# Designing a minibinder against a SnoaL-like polyketide cyclase

The target was a SnoaL-like polyketide cyclase, or possibly one domain of it, from unclassified Chloroflexota. Its binding site combined helices, strands and loops and was rich in methionine and other nonpolar residues.

Target sequence: MSGEENKALVRRYLDAISGKPKPTSILDQFLSDEILKRHIAETEFGFPNYEIIAEEMLADGDKVMVKVLIRGVHRGNFMGIPATGKQIEALGALIYTITNGKISDHWMLADSMTMMQQLGVIPVQEA

Starting binder, 87 residues: SFIEEQVERLARYLASQLDLNEKQKRRLRELVAETRKIARGPVIDAKKLHDNLDEIRDFFVEVAKEEGNKAMEKLTILLFAFRKHFQ

Co-folded model of the target and the binder:
């Protein structure tokens, strides 16, 4: 697939899930990456209908790199942290690998420092 | 880049919570420099980024263990696991 086709696939995927329920029937249309499906389910439980909004997208070969804005409200247990009711808003970087028209592998670095500060797990550091 | 900024921010925070000796400071600088090299390359290699981040995580976990700092050991693991979600 071309880089433009790969970017279009990722755009359709993010649009299908951002701010919405993320059932397996939708995820299976875009993902063959089983680890990613599990991560989404865990994250959706902690942050129902979380948003993931592409701000920048670059394609190179079978890779699509995305800068995203993540928003959500912490309403369920997530990684051992009981629901805080607090909102998160933070950036992330993603690299998706496309194989046979589906996302087959992923890499992510979310701004976990900002998120953990927003959730009250670690303090905001002073200058 | 965003990747470089986030790794540097994580490394700075964790280093501020622990007592690194000079050998450990040099090793940390090498690990973060590798992040920059990977992130600035013409093709970003996700496998190399994954391995590099795992090395940085393991570096801080080991420093925390040497100090007997269980809280920082757990927080380090959590911070590096947390980053993989929201996709």
């Amino acid at each position: 697939m071309s880089g433009e086709e790969n970017k279009a696939l990722v755009r359709r995927y993010l649009d299908a899930i951002s701010g919405k329920p993320k059932p397996t029937s939708i995820l299976d249309q875009f993902l063959s990456d089983e680890i990613l499906k599990r991560h989404i389910a865990e994250t959706e439980f902690g942050f129902p209908n979380y948003e993931i909004i592409a701000e920048e997208m670059l394609a190179d070969g079978d890779k699509v790199m995305v800068k995203v804005l993540i928003r959500g409200v912490h309403r369920g247990n997530f990684m051992g942290i009981p629901a805080t009711g607090k909102q998160i808003e933070a950036l992330g970087a993603l690299i998706y690998t496309i194989t046979n028209g589906k996302i087959s592998d992923h890499w992510m670095l979310a701004d976990s420092m900002t998120m953990m500060q927003q959730l009250g797990v670690i303090p905001v550091q002073e200058a | 880049s965003f990747i470089e900024e986030q790794v540097e921010r994580l490394a700075r925070y964790l280093a501020s919570q622990l007592d690194l000796n000079e050998k450990q400071k040099r090793r940390l600088r090498e690990l973060v420099a590798e992040t920059r090299k990977i992130a600035r390359g013409p093709v970003i290699d996700a496998k190399k980024l994954h391995d590099n981040l795992d090395e940085i995580r393991d570096f801080f976990v080991e420093v925390a263990k040497e100090e007997g700092n269980k809280a920082m050991e757990k927080l380090t693991i959590l911070l590096f696991a947390f980053r993989k979600h929201f996709q």

All structures and binding effects came from computation, with none measured. Each variant was made from, and compared with, the incumbent, the leading design at that point. Mutations refer to the binder.

## 1. Q6->N

Q6->N, in helix 1, scored above the starting design and was kept. Glutamine had rested against target L109 and D111. The shorter asparagine retained L109 and hydrogen-bonded to D111, suggesting that its amide was better placed for the carboxylate.

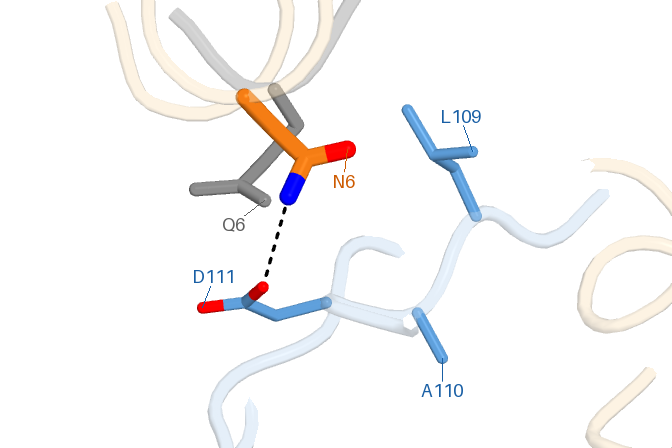
Q6->N beside target L109, A110 and D111, with the old side chain gray, the new one orange and target residues blue. Only one of the repeated predictions is pictured each time, with dashes for its possible hydrogen bonds; the text goes by what most predictions agree on, which may be fewer bonds.

## 2. F2->M and V7->Q

The helix 1 pair F2->M and V7->Q ranked lower and was dropped. Methionine preserved the ring's contacts with target L91 and G92 but lost A93 and D111, while position 7 lost its faint touch on target L109. Reduced packing was a plausible cause.

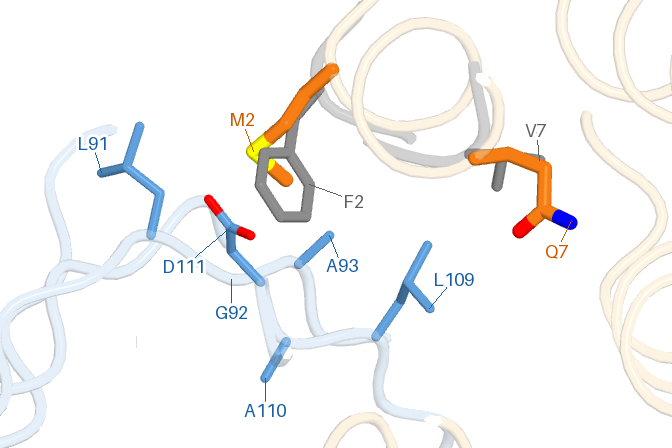
F2->M and V7->Q with target L91, G92, A93, L109 and D111.

## 3. Q87->L

Q87->L, at the C-terminus, was predicted to diminish binding and was discarded. Leucine lay against target L94 and M108 but could not reproduce glutamine's hydrogen bond to target H106, which may have outweighed the nonpolar contact.

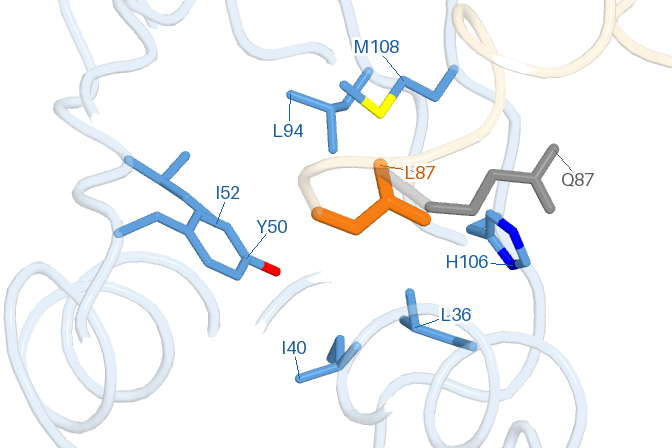
Q87->L near target L94, H106 and M108, with the old binder laid onto the new pose.

## 4. L10->A

L10->A, in helix 1, was computed to be unfavorable, so leucine stayed. It had leaned on target M113, which alanine scarcely reached. Binder L79 also lost target M116, consistent with a looser hydrophobic cluster.

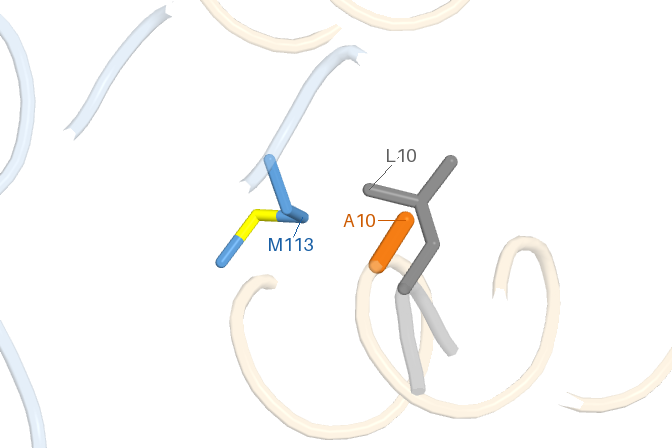
L10->A beside target M113.

## 5. V43->R

The loop mutation V43->R scored about level with the incumbent and was not adopted. Arginine turned a marginal contact with target D60 into a salt bridge. Binder H85 and F86 lost some packing, however, perhaps offsetting the gain.

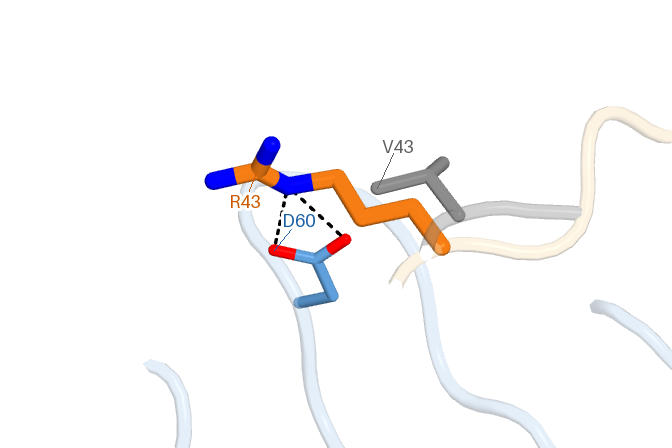
V43->R beside target D60.

## 6. Q87->F

Q87->F ranked below the incumbent and was set aside. The ring reached a largely nonpolar group including target Y50, I52, I70 and M115. As with leucine, the hydrogen bond to target H106 disappeared, and binder F86 lost target T43 and I70, possibly through competition between the rings.

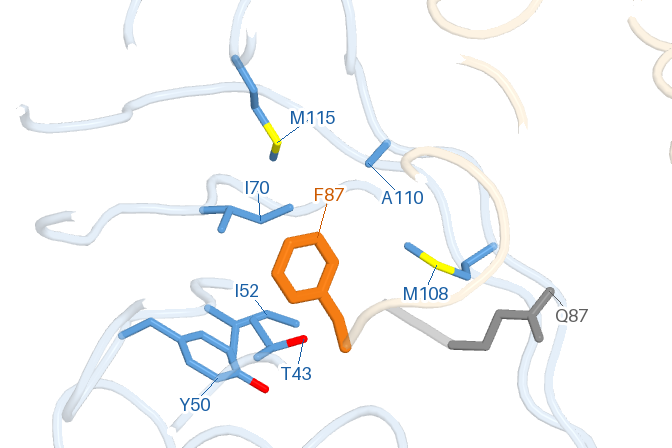
Q87->F among target Y50, I52, I70, M108 and M115, with the old binder laid onto the new pose.

## 7. R9->Y and Q87->V

Together, R9->Y and Q87->V scored far below the incumbent, and neither was kept. In helix 1, tyrosine exchanged a salt bridge with target D111 for packing against M113 and a hydrogen bond to Q117. Valine contacted target L94 and M108 but lost the H106 bond. Either polar loss could have contributed.

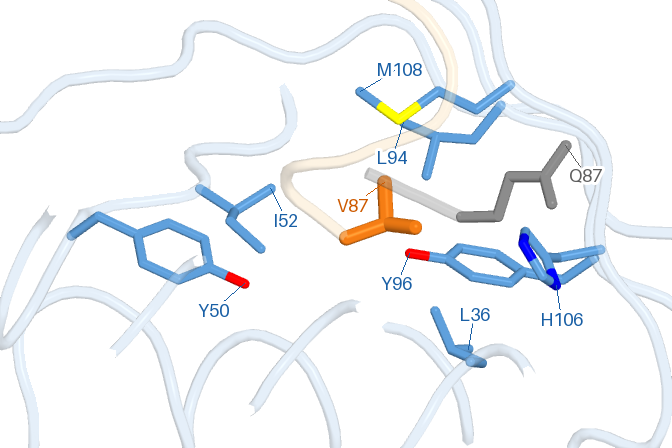
Q87->V near target L94, H106 and M108, with the old binder laid onto the new pose.

## 8. A81->S

A81->S, in helix 4, was predicted to boost binding and joined the incumbent. Both side chains only grazed target M79, so local contacts did not explain the result. The binder repositioned, with F82 gaining a backbone hydrogen bond to target A110 and K84 a salt bridge to target D105, although N6 lost its bond to target D111.

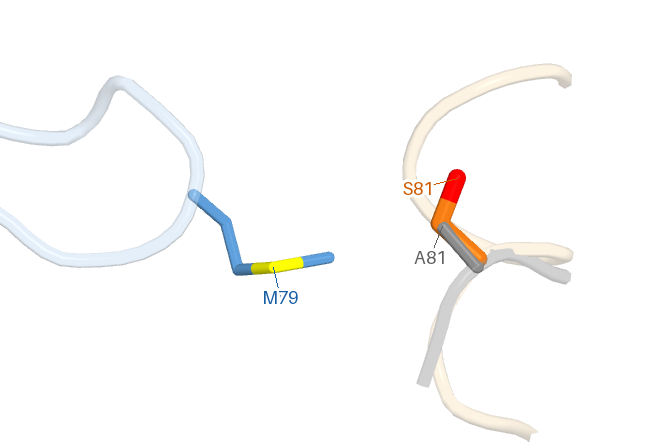
A81->S beside target M79.

## 9. A46->K

A46->K, in helix 3, was expected to hurt considerably and was rejected. Lysine kept alanine's contact with target W107, added I95 and formed a salt bridge with D105. Binder K84 meanwhile lost its own links to target D105 and H106, suggesting that the long newcomer displaced existing interactions.

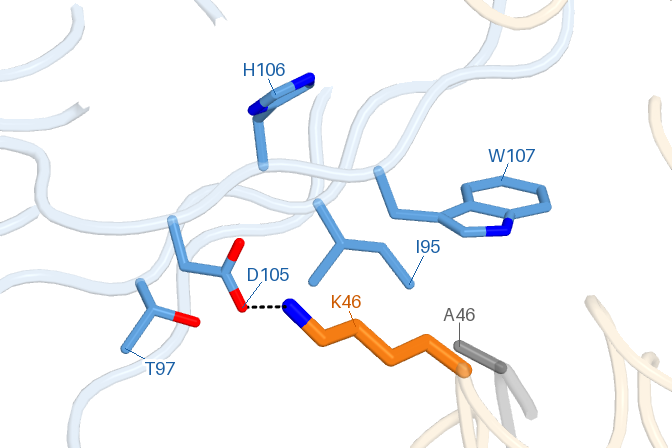
A46->K with target I95, D105, H106 and W107.

## 10. L78->S and R83->M

L78->S and R83->M, both in helix 4, ranked higher and were carried forward. Serine gave up leucine's packing against target M79 and M116, instead hydrogen-bonding to the M79 backbone and touching I81. Methionine retained arginine's contact with target L109 and gained a backbone bond to A110. The binder shifted as well, and neither mutation could be credited alone.

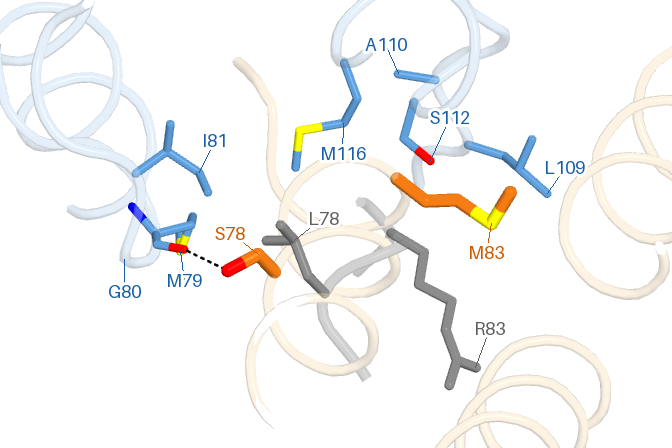
L78->S and R83->M with target M79, I81, L109, A110 and M116.

## 11. Y13->F

Y13->F, in helix 1, was computed to be unfavorable, and tyrosine remained. Both rings lay against target M113 and I122, so the contacts offered no explanation for the cost of removing the hydroxyl.

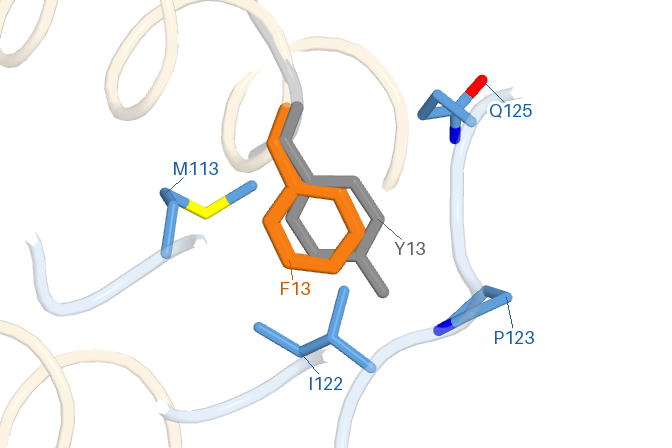
Y13->F beside target M113 and I122.

## 12. A46->I and S78->M

Combining A46->I with S78->M was predicted to diminish binding sharply, and both were dropped. Isoleucine added target I95 to the W107 contact. Methionine reached target M116 but forfeited serine's bond to the M79 backbone. That loss, or bulk at position 46 as with lysine, may have been responsible.

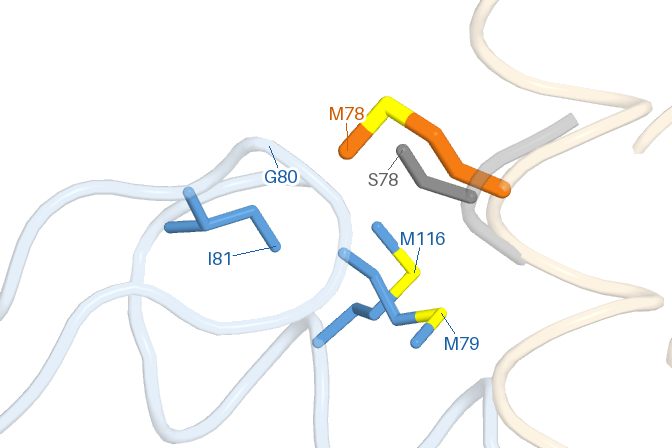
S78->M with target M79, I81 and M116.

## 13. I3->L, F86->I and Q87->I

The combination of I3->L, F86->I and Q87->I ranked much lower and was discarded. The binder moved, and position 3 lost target W107. Isoleucine at 86 abandoned the aromatic cluster of target F47, Y50 and F78, while position 87 lost its hydrogen bonds and touched only target L109. The changes at the end of the chain seemed the likelier cause, though they were not isolated.

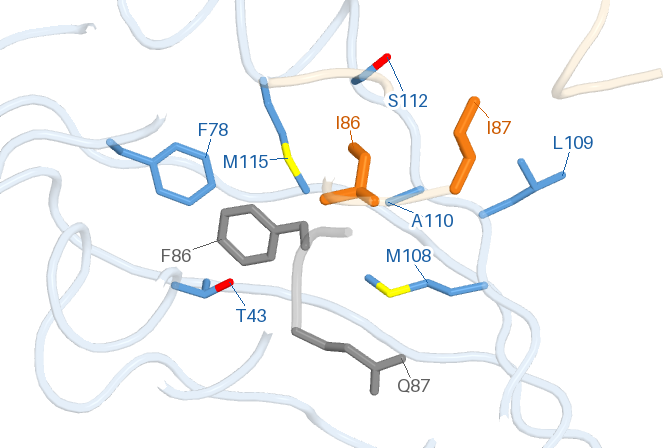
F86->I and Q87->I with target F78, M108, L109, A110 and M115.

## 14. A46->S, L75->K and F80->I

A46->S, L75->K and F80->I together scored above the incumbent and replaced it. Serine only brushed target W107. In helix 4, lysine traded leucine's packing against target I122 for a hydrogen bond to the V121 backbone, while position 80 made no consistent target contact before or after. The binder settled differently, with F2 leaving target L91, G92 and A93 for A110 and D111. Individual contributions remained unresolved.

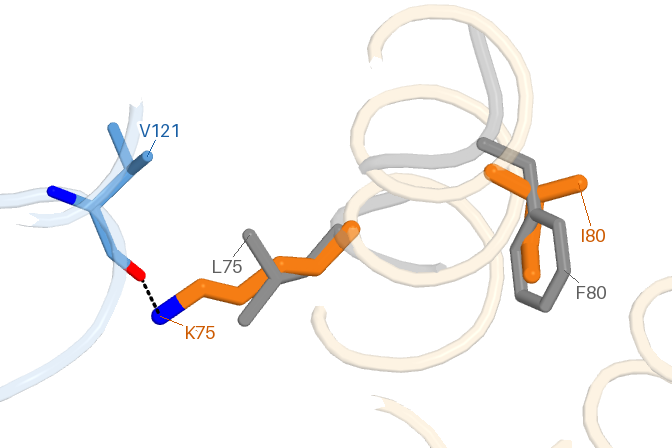
L75->K and F80->I with target V121, the old binder laid onto the new pose.

## 15. M83->R

The reversion M83->R ranked far lower and was rejected. Methionine had come to lie against target M113 and M116, and with arginine no reliable binding arrangement emerged. Earlier designs had accommodated arginine beside target L109, so its charge probably clashed with these new, nonpolar surroundings.

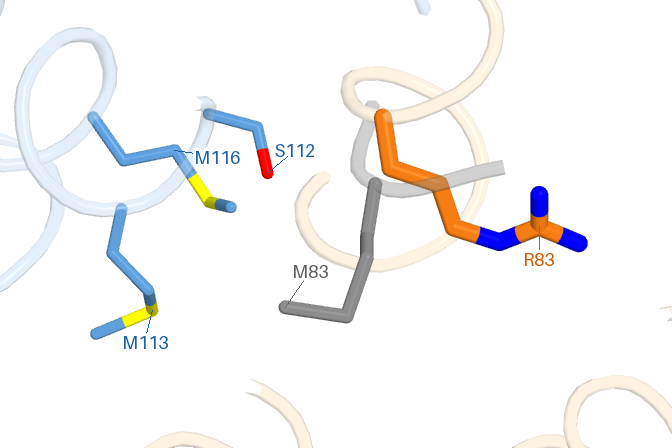
M83->R near target S112, M113 and M116, with the variant laid onto the earlier design's pose.

## 16. F82->W

F82->W, in helix 4, was expected to hurt and was not kept. Phenylalanine sat among target F78, I81, S112, M115, M116 and L119. Tryptophan gained target F47 but lost S112, suggesting that the larger ring fitted this hydrophobic pocket less well.

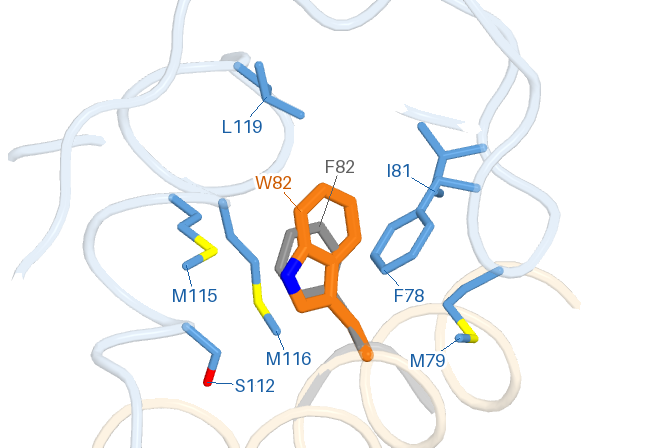
F82->W among target F78, I81, S112, M115, M116 and L119.

## 17. R9->H, L10->P and K75->Q

As a set, R9->H, L10->P and K75->Q scored below the incumbent and were dropped. Histidine preserved contact with target M113, glutamine preserved the bond to the V121 backbone, and proline pressed against I122. Binder M83 lost target M113. Proline, lacking a backbone NH, may also have strained helix 1.

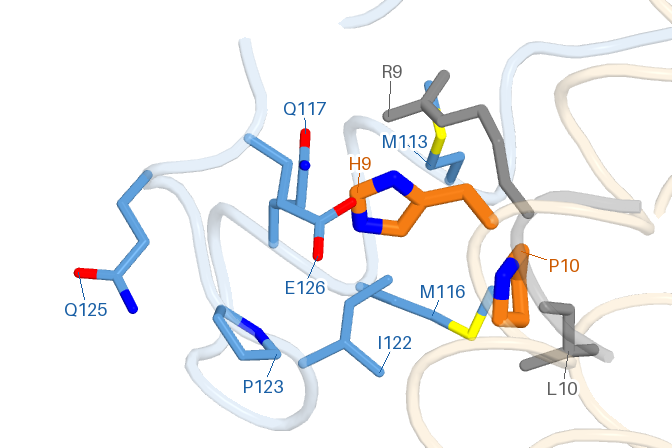
R9->H and L10->P near target M113, M116 and I122.

## 18. H85->F

H85->F, in helix 4, ranked about the same, so histidine stayed. Phenylalanine kept the packing against target H39, E42, F78 and M79 and the backbone bond to H39. It gave up side-chain hydrogen bonds to target H39 and T43, suggesting that a ring could serve here without them.

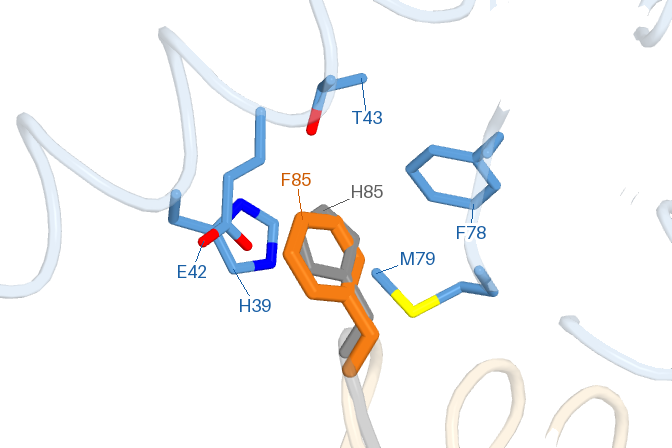
H85->F with target H39, E42, T43, F78 and M79.

## The final design

Variant 14 was the best overall and ranked far above the start, with a confidently predicted interface. It carried Q6->N, A46->S, L75->K, L78->S, F80->I, A81->S and R83->M.

Final sequence: SFIEENVERLARYLASQLDLNEKQKRRLRELVAETRKIARGPVIDSKKLHDNLDEIRDFFVEVAKEEGNKAMEKKTISLISFMKHFQ

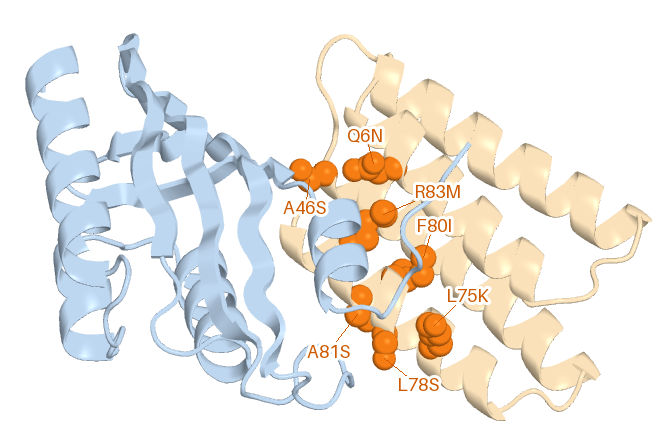
The final complex, with the target pale blue, the binder pale orange and side chains that differ from the start as orange spheres.

## What this target wants from a binder

The predictions favored a hydrophobic core on binder helix 4: phenylalanine at 82 among target F78, M115 and L119, methionine at 83 against target M113 and M116, and L79 and F86 alongside. Either histidine or phenylalanine served at 85. At the edge, serine at 81 was favored, while S78 and K75 bonded to the target backbone, though each arrived with other mutations.

Helix 1 supplied the second surface, with F2 and I3 against target L109, N6 and R9 against target M113, and Y13 against target I122 and P123. The predictions preferred asparagine to glutamine at 6, leucine to alanine at 10, and tyrosine to phenylalanine at 13.

They argued against arginine at 83 in the final arrangement, tryptophan at 82, bulky residues at 46, and nonpolar replacements for Q87, at least in the earlier arrangements. An added salt bridge or extra packing brought no predicted gain when established contacts were lost with it.